The target was an LRRCT domain-containing protein from Oedothorax gibbosus.

Target sequence: MFPRRTKLRIIGLSYNKISTLPSDIFSDMPFLEQVFLAGNMMAVLPEETFQPVMSQLKILTVRGNPIKCDCSIAWVLQERVVKGNCYAPKAIRDKPFSQLTRRDIRC

Starting minibinder: QATIRFKPNGQLIFETEDIIVAIPFPRLFGGGQPPTPESYRSFIDKLLSLRDNPEAIRRYIRQLRGDDDEDEDDEDLDDIVEFFLELLRRLRQ

Co-folded model of the target and the binder:
Amino acid sequence: MFPRRTKLRIIGLSYNKISTLPSDIFSDMPFLEQVFLAGNMMAVLPEETFQPVMSQLKILTVRGNPIKCDCSIAWVLQERVVKGNCYAPKAIRDKPFSQLTRRDIRC
Amino acid sequence: QATIRFKPNGQLIFETEDIIVAIPFPRLFGGGQPPTPESYRSFIDKLLSLRDNPEAIRRYIRQLRGDDDEDEDDEDLDDIVEFFLELLRRLRQ
């Protein structure tokens, strides 16, 4: 339980070495607006981890992570606040999420 | 109550009641030697002086990183600038 975490509006953890996040890390953060995770080592962005805060987030940046863009990332196509780019597969490496289609990720 | 501190491992820590930030500072300055407490203060003071001019902040951070390669800077630099703009907005409140 992180009582003082319930007041959080901004989390800035860019340029660390984060590869995974606890699936419940954002559960009970009703005021969270901005999450900066650029330049980490995450290969996946699980919808379940971020879903609790997606309705109120103003920005979630995950640029510069080695993200595998397959069907598991389809949820971000409907979320304009998620700023990121693909690392895998090679055919779409460096493609920003804003230019990504379901065809690109075979979904 | 806002706290800004520099850890021996080069990490910038900024914490308030509603903000948590922990960033490896060498990435902000192009990966050279760890900055001194004075260079931290100068960086923050400069950002505060530019807080109403996002393009000037962008140029300043680009100069600090020593990176003239436009292709590498577009996405990462925008993230860094957006991050500091939000931080500066909170410092004003």

All structures and outcomes here were computed predictions, untested at the bench.

## Variant 1

Together, binder changes Glu15Tyr, Asp18Leu, Ile20Val and Ile23Val were predicted to diminish binding. No reliable pose emerged. Asp18 had formed a salt bridge with target Arg9, and Ile20 had rested against target Arg5 and Leu8, so losing that charge or bulk may have mattered.

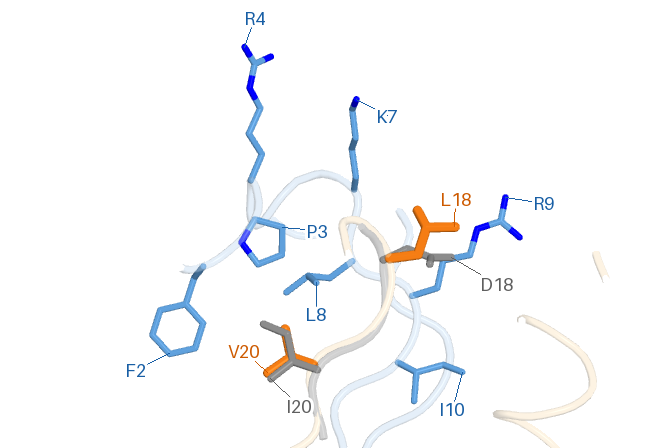
Ile20Val and Asp18Leu near target Leu8, Arg9 and Ile10, with old side chains gray, new ones orange and target residues blue. These views use one predicted model apiece and draw its polar contacts as dashes; only those that persist from model to model count as bonds in the text.

## Variant 2

Asp79Glu was predicted to boost binding and gave us the current lead. In the binder's fourth helix, aspartate had bonded to target Thr61 and Arg63. Glutamate instead hydrogen-bonded to target Ser14 and lay against Phe36, suggesting that extra reach helped in this setting.

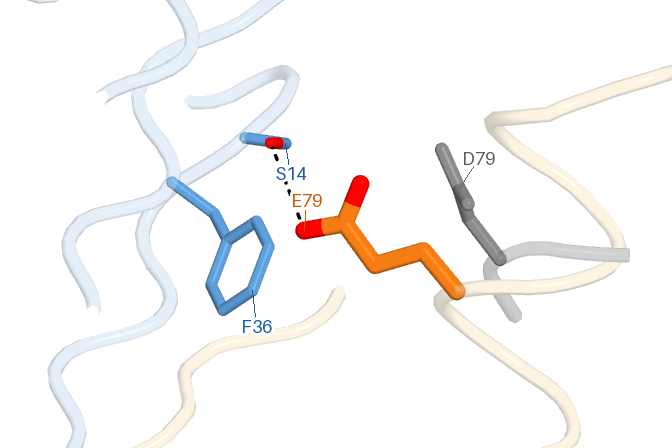
Asp79Glu near target Ser14 and Phe36, with the old binder overlaid on the new pose.

## Variant 3

Pro24Asp left predicted binding about the same and was not kept. On the binder's third strand, packing against target Tyr15 gave way to backbone hydrogen bonds with Tyr15 and Asn16 and a salt bridge to Lys17. The polar gains perhaps only offset the lost packing.

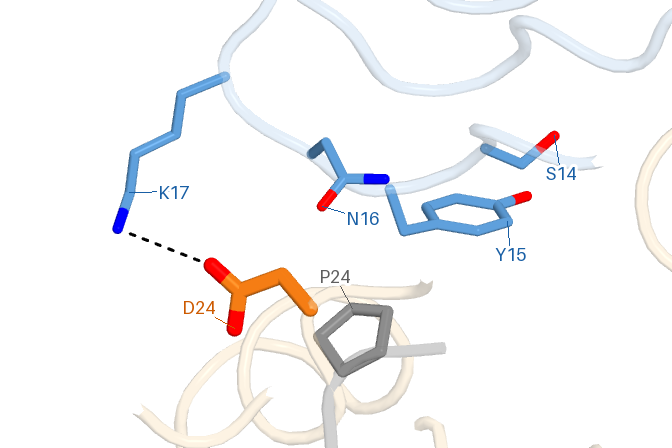
Pro24Asp beside target Tyr15, Asn16 and Lys17.

## Variant 4

With Glu75Asp, predicted binding was essentially unchanged, and the current lead stood. Either acid at this fourth-helix position formed a salt bridge with target Arg63, so length seemed unimportant.

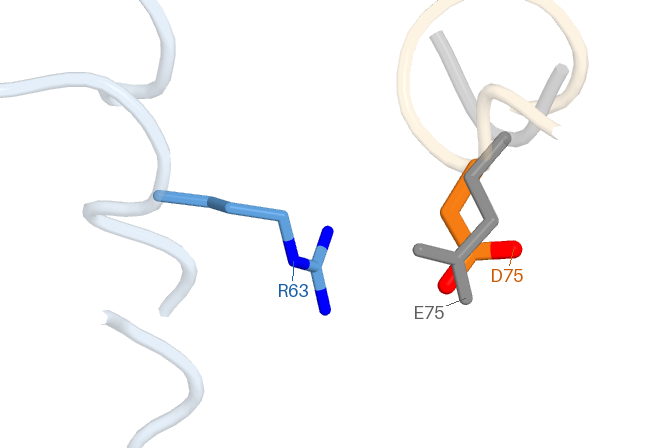
Glu75Asp beside target Arg63.

## Variant 5

Pairing Ala22Phe with Glu79Asp was predicted to diminish binding. The binder could not be placed reliably. Ala22 had paired with the backbone of target Gly12, where a bulky ring might fit poorly, but the variant also undid the earlier gain at position 79.

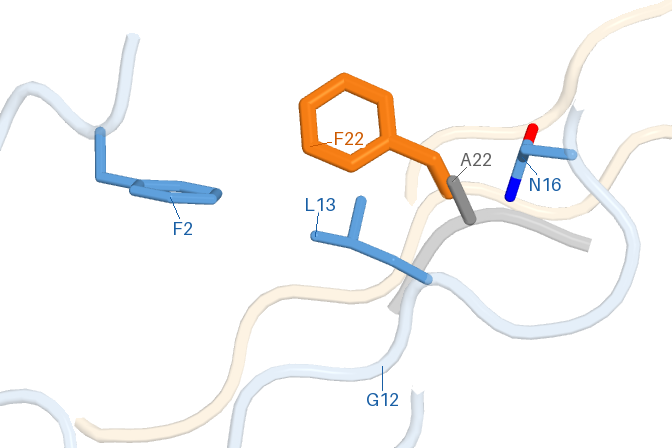
Ala22Phe near target Gly12, Leu13 and Asn16.

## Variant 6

Ala22Asp, Ile23Val, Pro24Asn and Phe83Met were predicted to boost binding greatly, and all four entered the current lead. Asp22 preserved the backbone bonds to target Gly12 and Asn16, while Val23 gained packing against target Leu13 and Ser14. Asn24 stayed against target Tyr15 and added a backbone bond to Ser14. Binder Leu28 also reached that tyrosine, whereas Met83 lost phenylalanine's contacts with target Gly12 and Phe36.

Replacing proline frees a backbone NH, so longer strand pairing was a plausible explanation, though no single change could be credited.

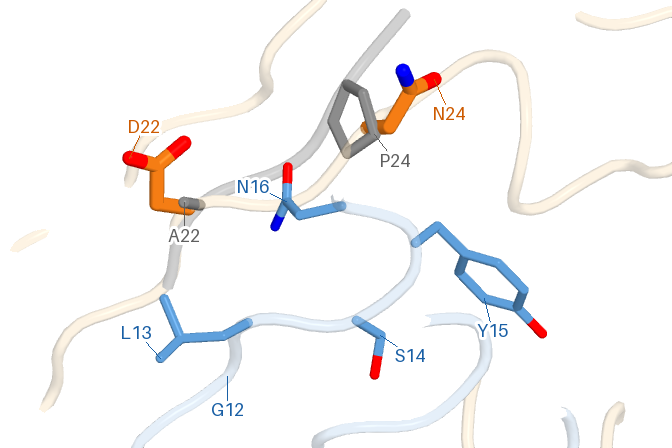
Ala22Asp and Pro24Asn along target Gly12 through Asn16.

## Variant 7

Next came Glu17Asp, Ile20Leu, Asp22Glu and Glu79Tyr, which were predicted to diminish binding. Leu20 still touched target Phe2 but lost Arg5 and Leu8. In the current lead, Glu79 bonded to target Thr61 and Arg63; tyrosine traded those bonds for packing against Gly12 and Phe36. Either loss could have contributed.

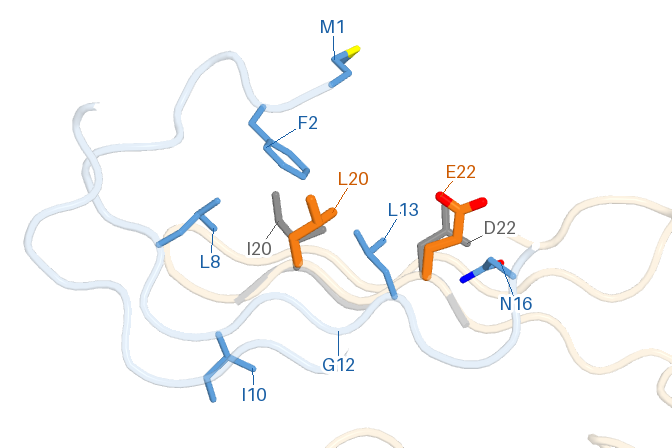
Ile20Leu and Asp22Glu near target Phe2, Leu8, Gly12 and Asn16.

## Variant 8

The combination of Glu17Trp, Asp22Ser, Asp76Gln and Arg90Gln was predicted to diminish binding. Trp17 gained contacts with target Arg4 and Lys7, Ser22 retained its backbone bonds, and Gln90 removed a like charge near target Arg9. However, binder Thr16 and Ile20 let go of target Arg5, and binder Val23 lost target Leu13, perhaps outweighing those gains.

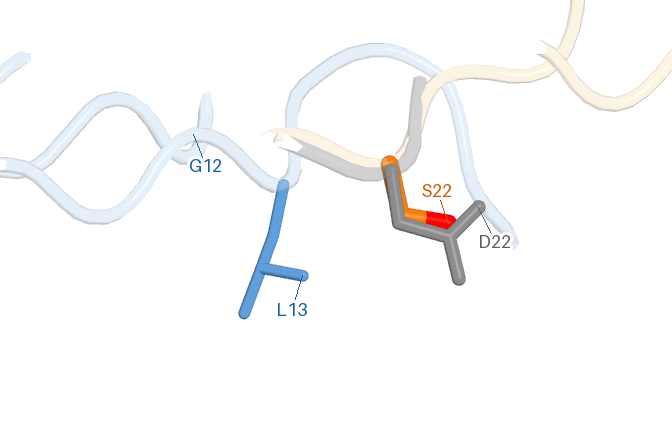
Asp22Ser beside target Gly12 and Leu13.

## Variant 9

Val21Ile, Glu79Asp, Glu86Asp and Arg90Phe were jointly predicted to diminish binding. Asp79 maintained the bonds to target Thr61 and Arg63, and positions 21 and 90 made little contact. The shorter Asp86 held target Ile10 and Gln34 but lost the salt bridge to Arg9, making it a possible cause.

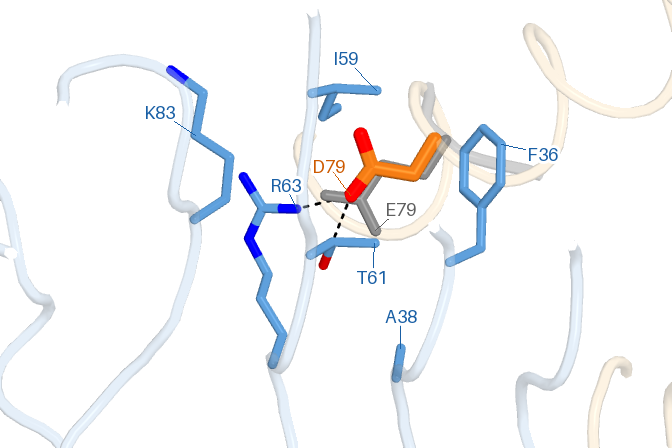
Glu79Asp near target Phe36, Thr61 and Arg63.

## Variant 10

With Glu15Pro, Ile20Val, Asp76Glu and Glu86Asp, binding was predicted to diminish sharply. There was no trustworthy pose to inspect. Glu15 had formed a salt bridge with target Arg5; proline removed that charge and may have distorted the binder's second strand. Two other contacting side chains, at 20 and 86, were also shortened.

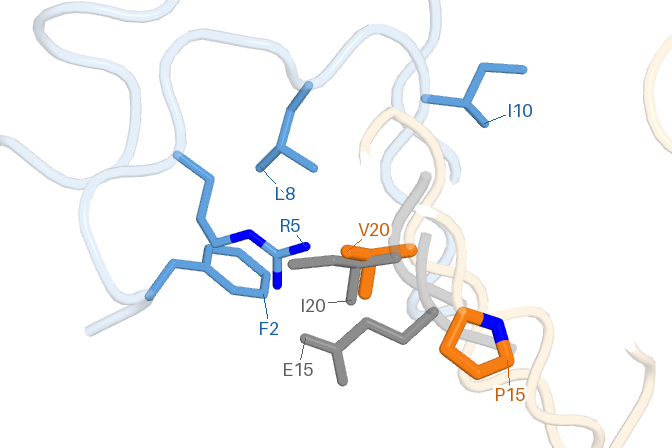
Ile20Val and Glu15Pro near target Phe2, Arg5, Leu8 and Ile10.

## Variant 11

On its own, Asn24Lys was predicted to diminish binding substantially. The backbone bond to target Ser14 survived, but binder residues 24, 27 and 28 all lost their packing against target Tyr15. Unlike the earlier aspartate, lysine brought no compensating bonds, and its charge may have been unwelcome near target Lys17.

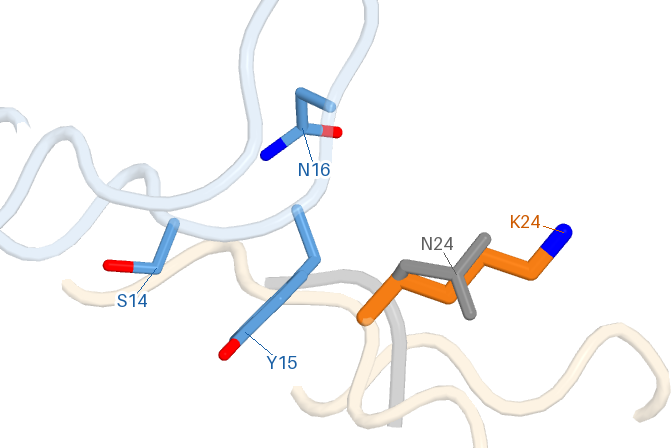
Asn24Lys beside target Ser14, Tyr15 and Asn16.

## Variant 12

Gln11Arg, on the binder's second strand, was predicted to diminish binding. Both side chains hydrogen-bonded to target Asn16, and binder Glu79 even gained contact with target Ile59. The contacts did not explain this result.

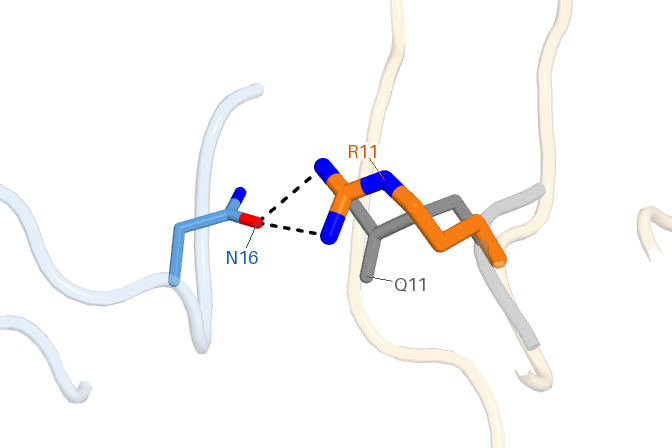
Gln11Arg beside target Asn16.

## Variant 13

Combining Thr16Glu, Asn24Trp and Arg27Asn was predicted to diminish binding severely. The binder's placement became uncertain. Asn24 and Arg27 had both leaned on target Tyr15, so disruption around that ring was plausible, although Thr16 had also made a backbone bond to target Arg5.

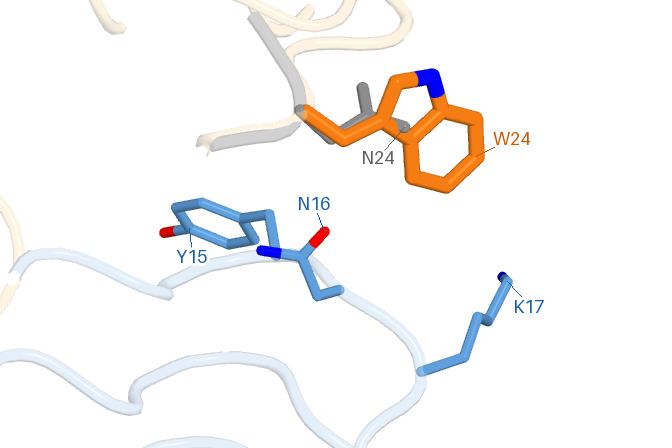
Asn24Trp near target Tyr15, Asn16 and Lys17.

## Variant 14

The single change Asp18Lys was predicted to diminish binding greatly. This binder loop residue kept its backbone bonds to target Arg9 and Ile10 but lost its salt bridge to Arg9. Putting a positive charge against that arginine probably turned attraction into repulsion.

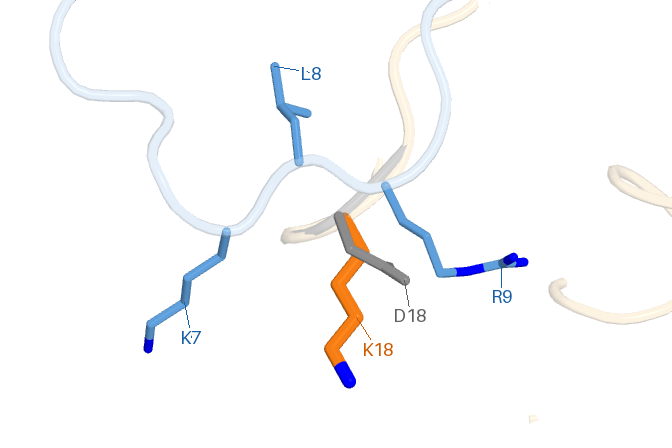
Asp18Lys beside target Lys7, Leu8 and Arg9.

## Variant 15

For Glu17Gln, Asp18Glu, Ile19Lys and Glu82Pro, binding was predicted to diminish steeply. Glu18 retained the salt bridge to target Arg9, and Lys19 still met target Ile10. Yet the pose shifted, separating binder Val23 from target Leu13 and Ser14 and breaking binder Asn24's backbone bond. Proline in the fourth helix, or a charge against hydrophobic Ile10, might have been responsible.

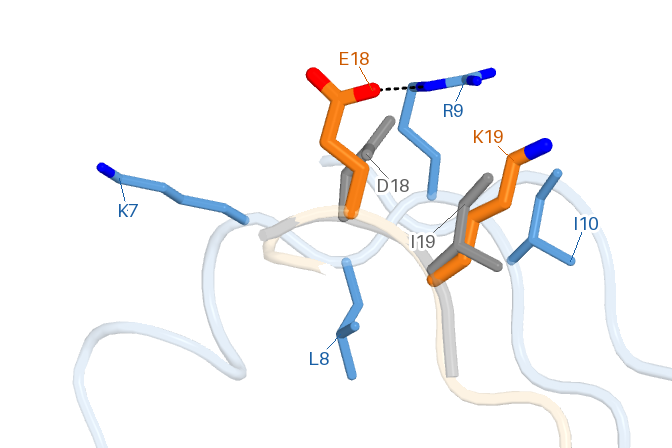
Asp18Glu and Ile19Lys along target Lys7 through Ile10.

## Variant 16

Taken alone, Glu86Asp was predicted to diminish binding. From the fourth helix, glutamate had touched target Ile10 while bonding to Arg9 and Gln34. Aspartate kept only the Ile10 contact here, suggesting that the shorter acid reached its polar partners less readily.

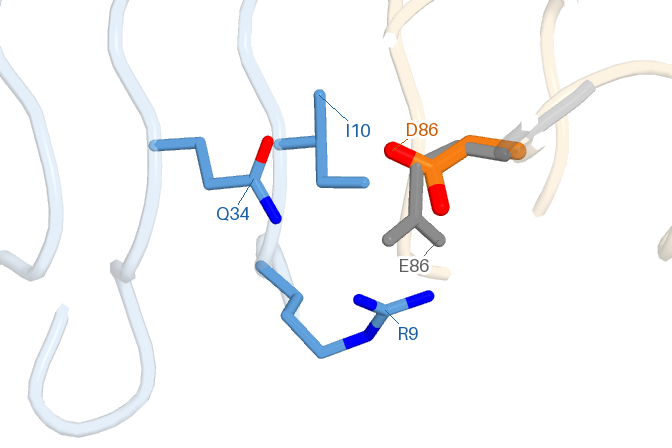
Glu86Asp near target Arg9, Ile10 and Gln34.

## Variant 17

Glu79Asp with Glu82Gln was predicted to boost binding, and both joined the current lead. Asp79 preserved the bonds to target Thr61 and Arg63. Whereas Glu82 had only grazed target Gln34, neutral Gln82 hydrogen-bonded to it and settled against Phe36 and Ile59. An amide may have suited those hydrophobic neighbours better than a charge, though this change was never tested alone.

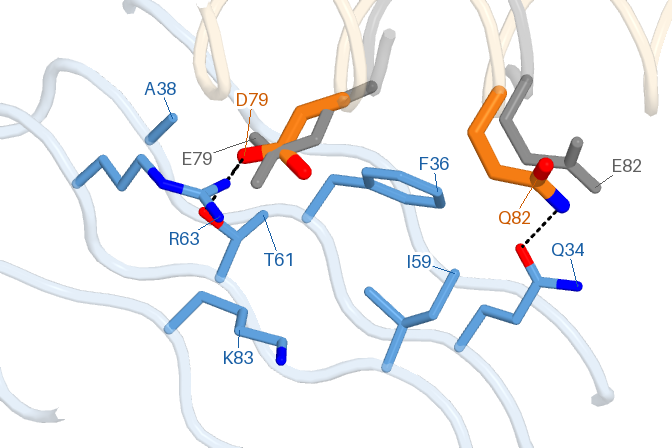
Glu79Asp and Glu82Gln near target Gln34, Phe36, Ile59, Thr61 and Arg63.

## Variant 18

Ile19Val, Glu75Pro and Arg89Glu were predicted to boost binding and were carried forward. Val19 still rested on target Ile10, Pro75 touched target Arg63 without the former bonds, and position 89 made no lasting contact. Binder Val23 gained target Gly12, but binder Asp18 and Glu86 lost their salt bridges to target Arg9. These contacts offered no clear explanation for the gain.

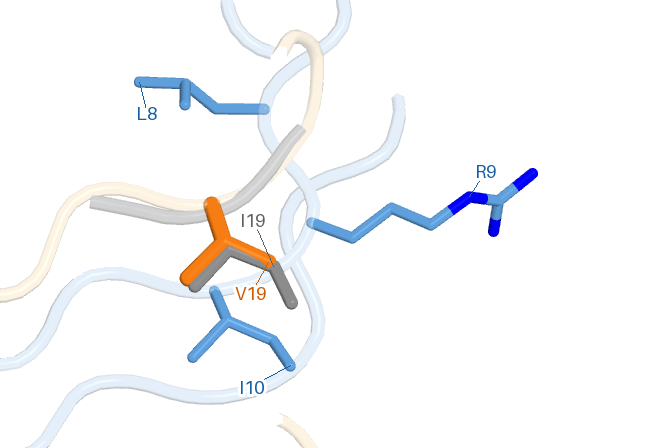
Ile19Val beside target Leu8, Arg9 and Ile10.

## What the predictions favored

Variant 18 was the best design overall, with a confidently modelled interface and predicted binding far better than at the start.

Final sequence: QATIRFKPNGQLIFETEDVIVDVNFPRLFGGGQPPTPESYRSFIDKLLSLRDNPEAIRRYIRQLRGDDDEDEDDPDLDDIVQMFLELLERLRQ

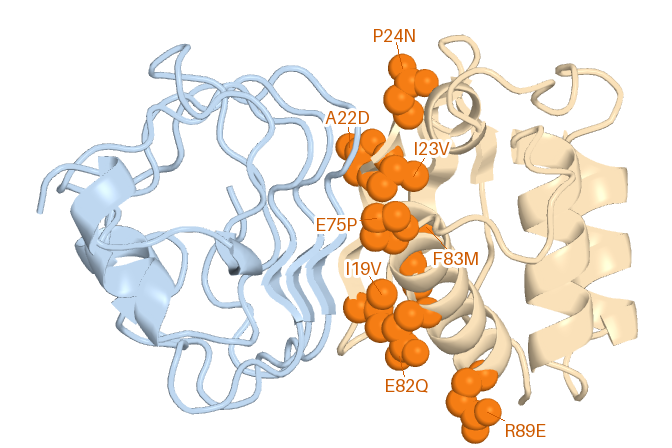
The final complex, with the target pale blue, the binder pale orange and side chains that differ from the start as orange spheres.

The predictions favored a binder whose residues 18 to 24 paired backbone to backbone with target Arg9 through Ser14. That stretch did best with aspartate at 18, a branched hydrophobic residue at 19, and isoleucine at 20 against target Phe2, Arg5 and Leu8. Binder Asp22, Val23 and Asn24 were favored as a group, with Asn24, Arg27 and Leu28 gathered around target Tyr15.

The fourth helix covered the neighbouring target strands. It did best with an acid at 79 near target Thr61, its preferred length depending on context, and with glutamine at 82 and glutamate at 86, both reaching target Gln34.

The clearest things to avoid, by these predictions, were lysine at binder positions 18 or 24, arginine at 11 and aspartate at 86. Aromatic residues at 22 or 24, replacements for Ile20 and proline at 15 or 82 also looked unfavorable, but were only tried alongside other changes.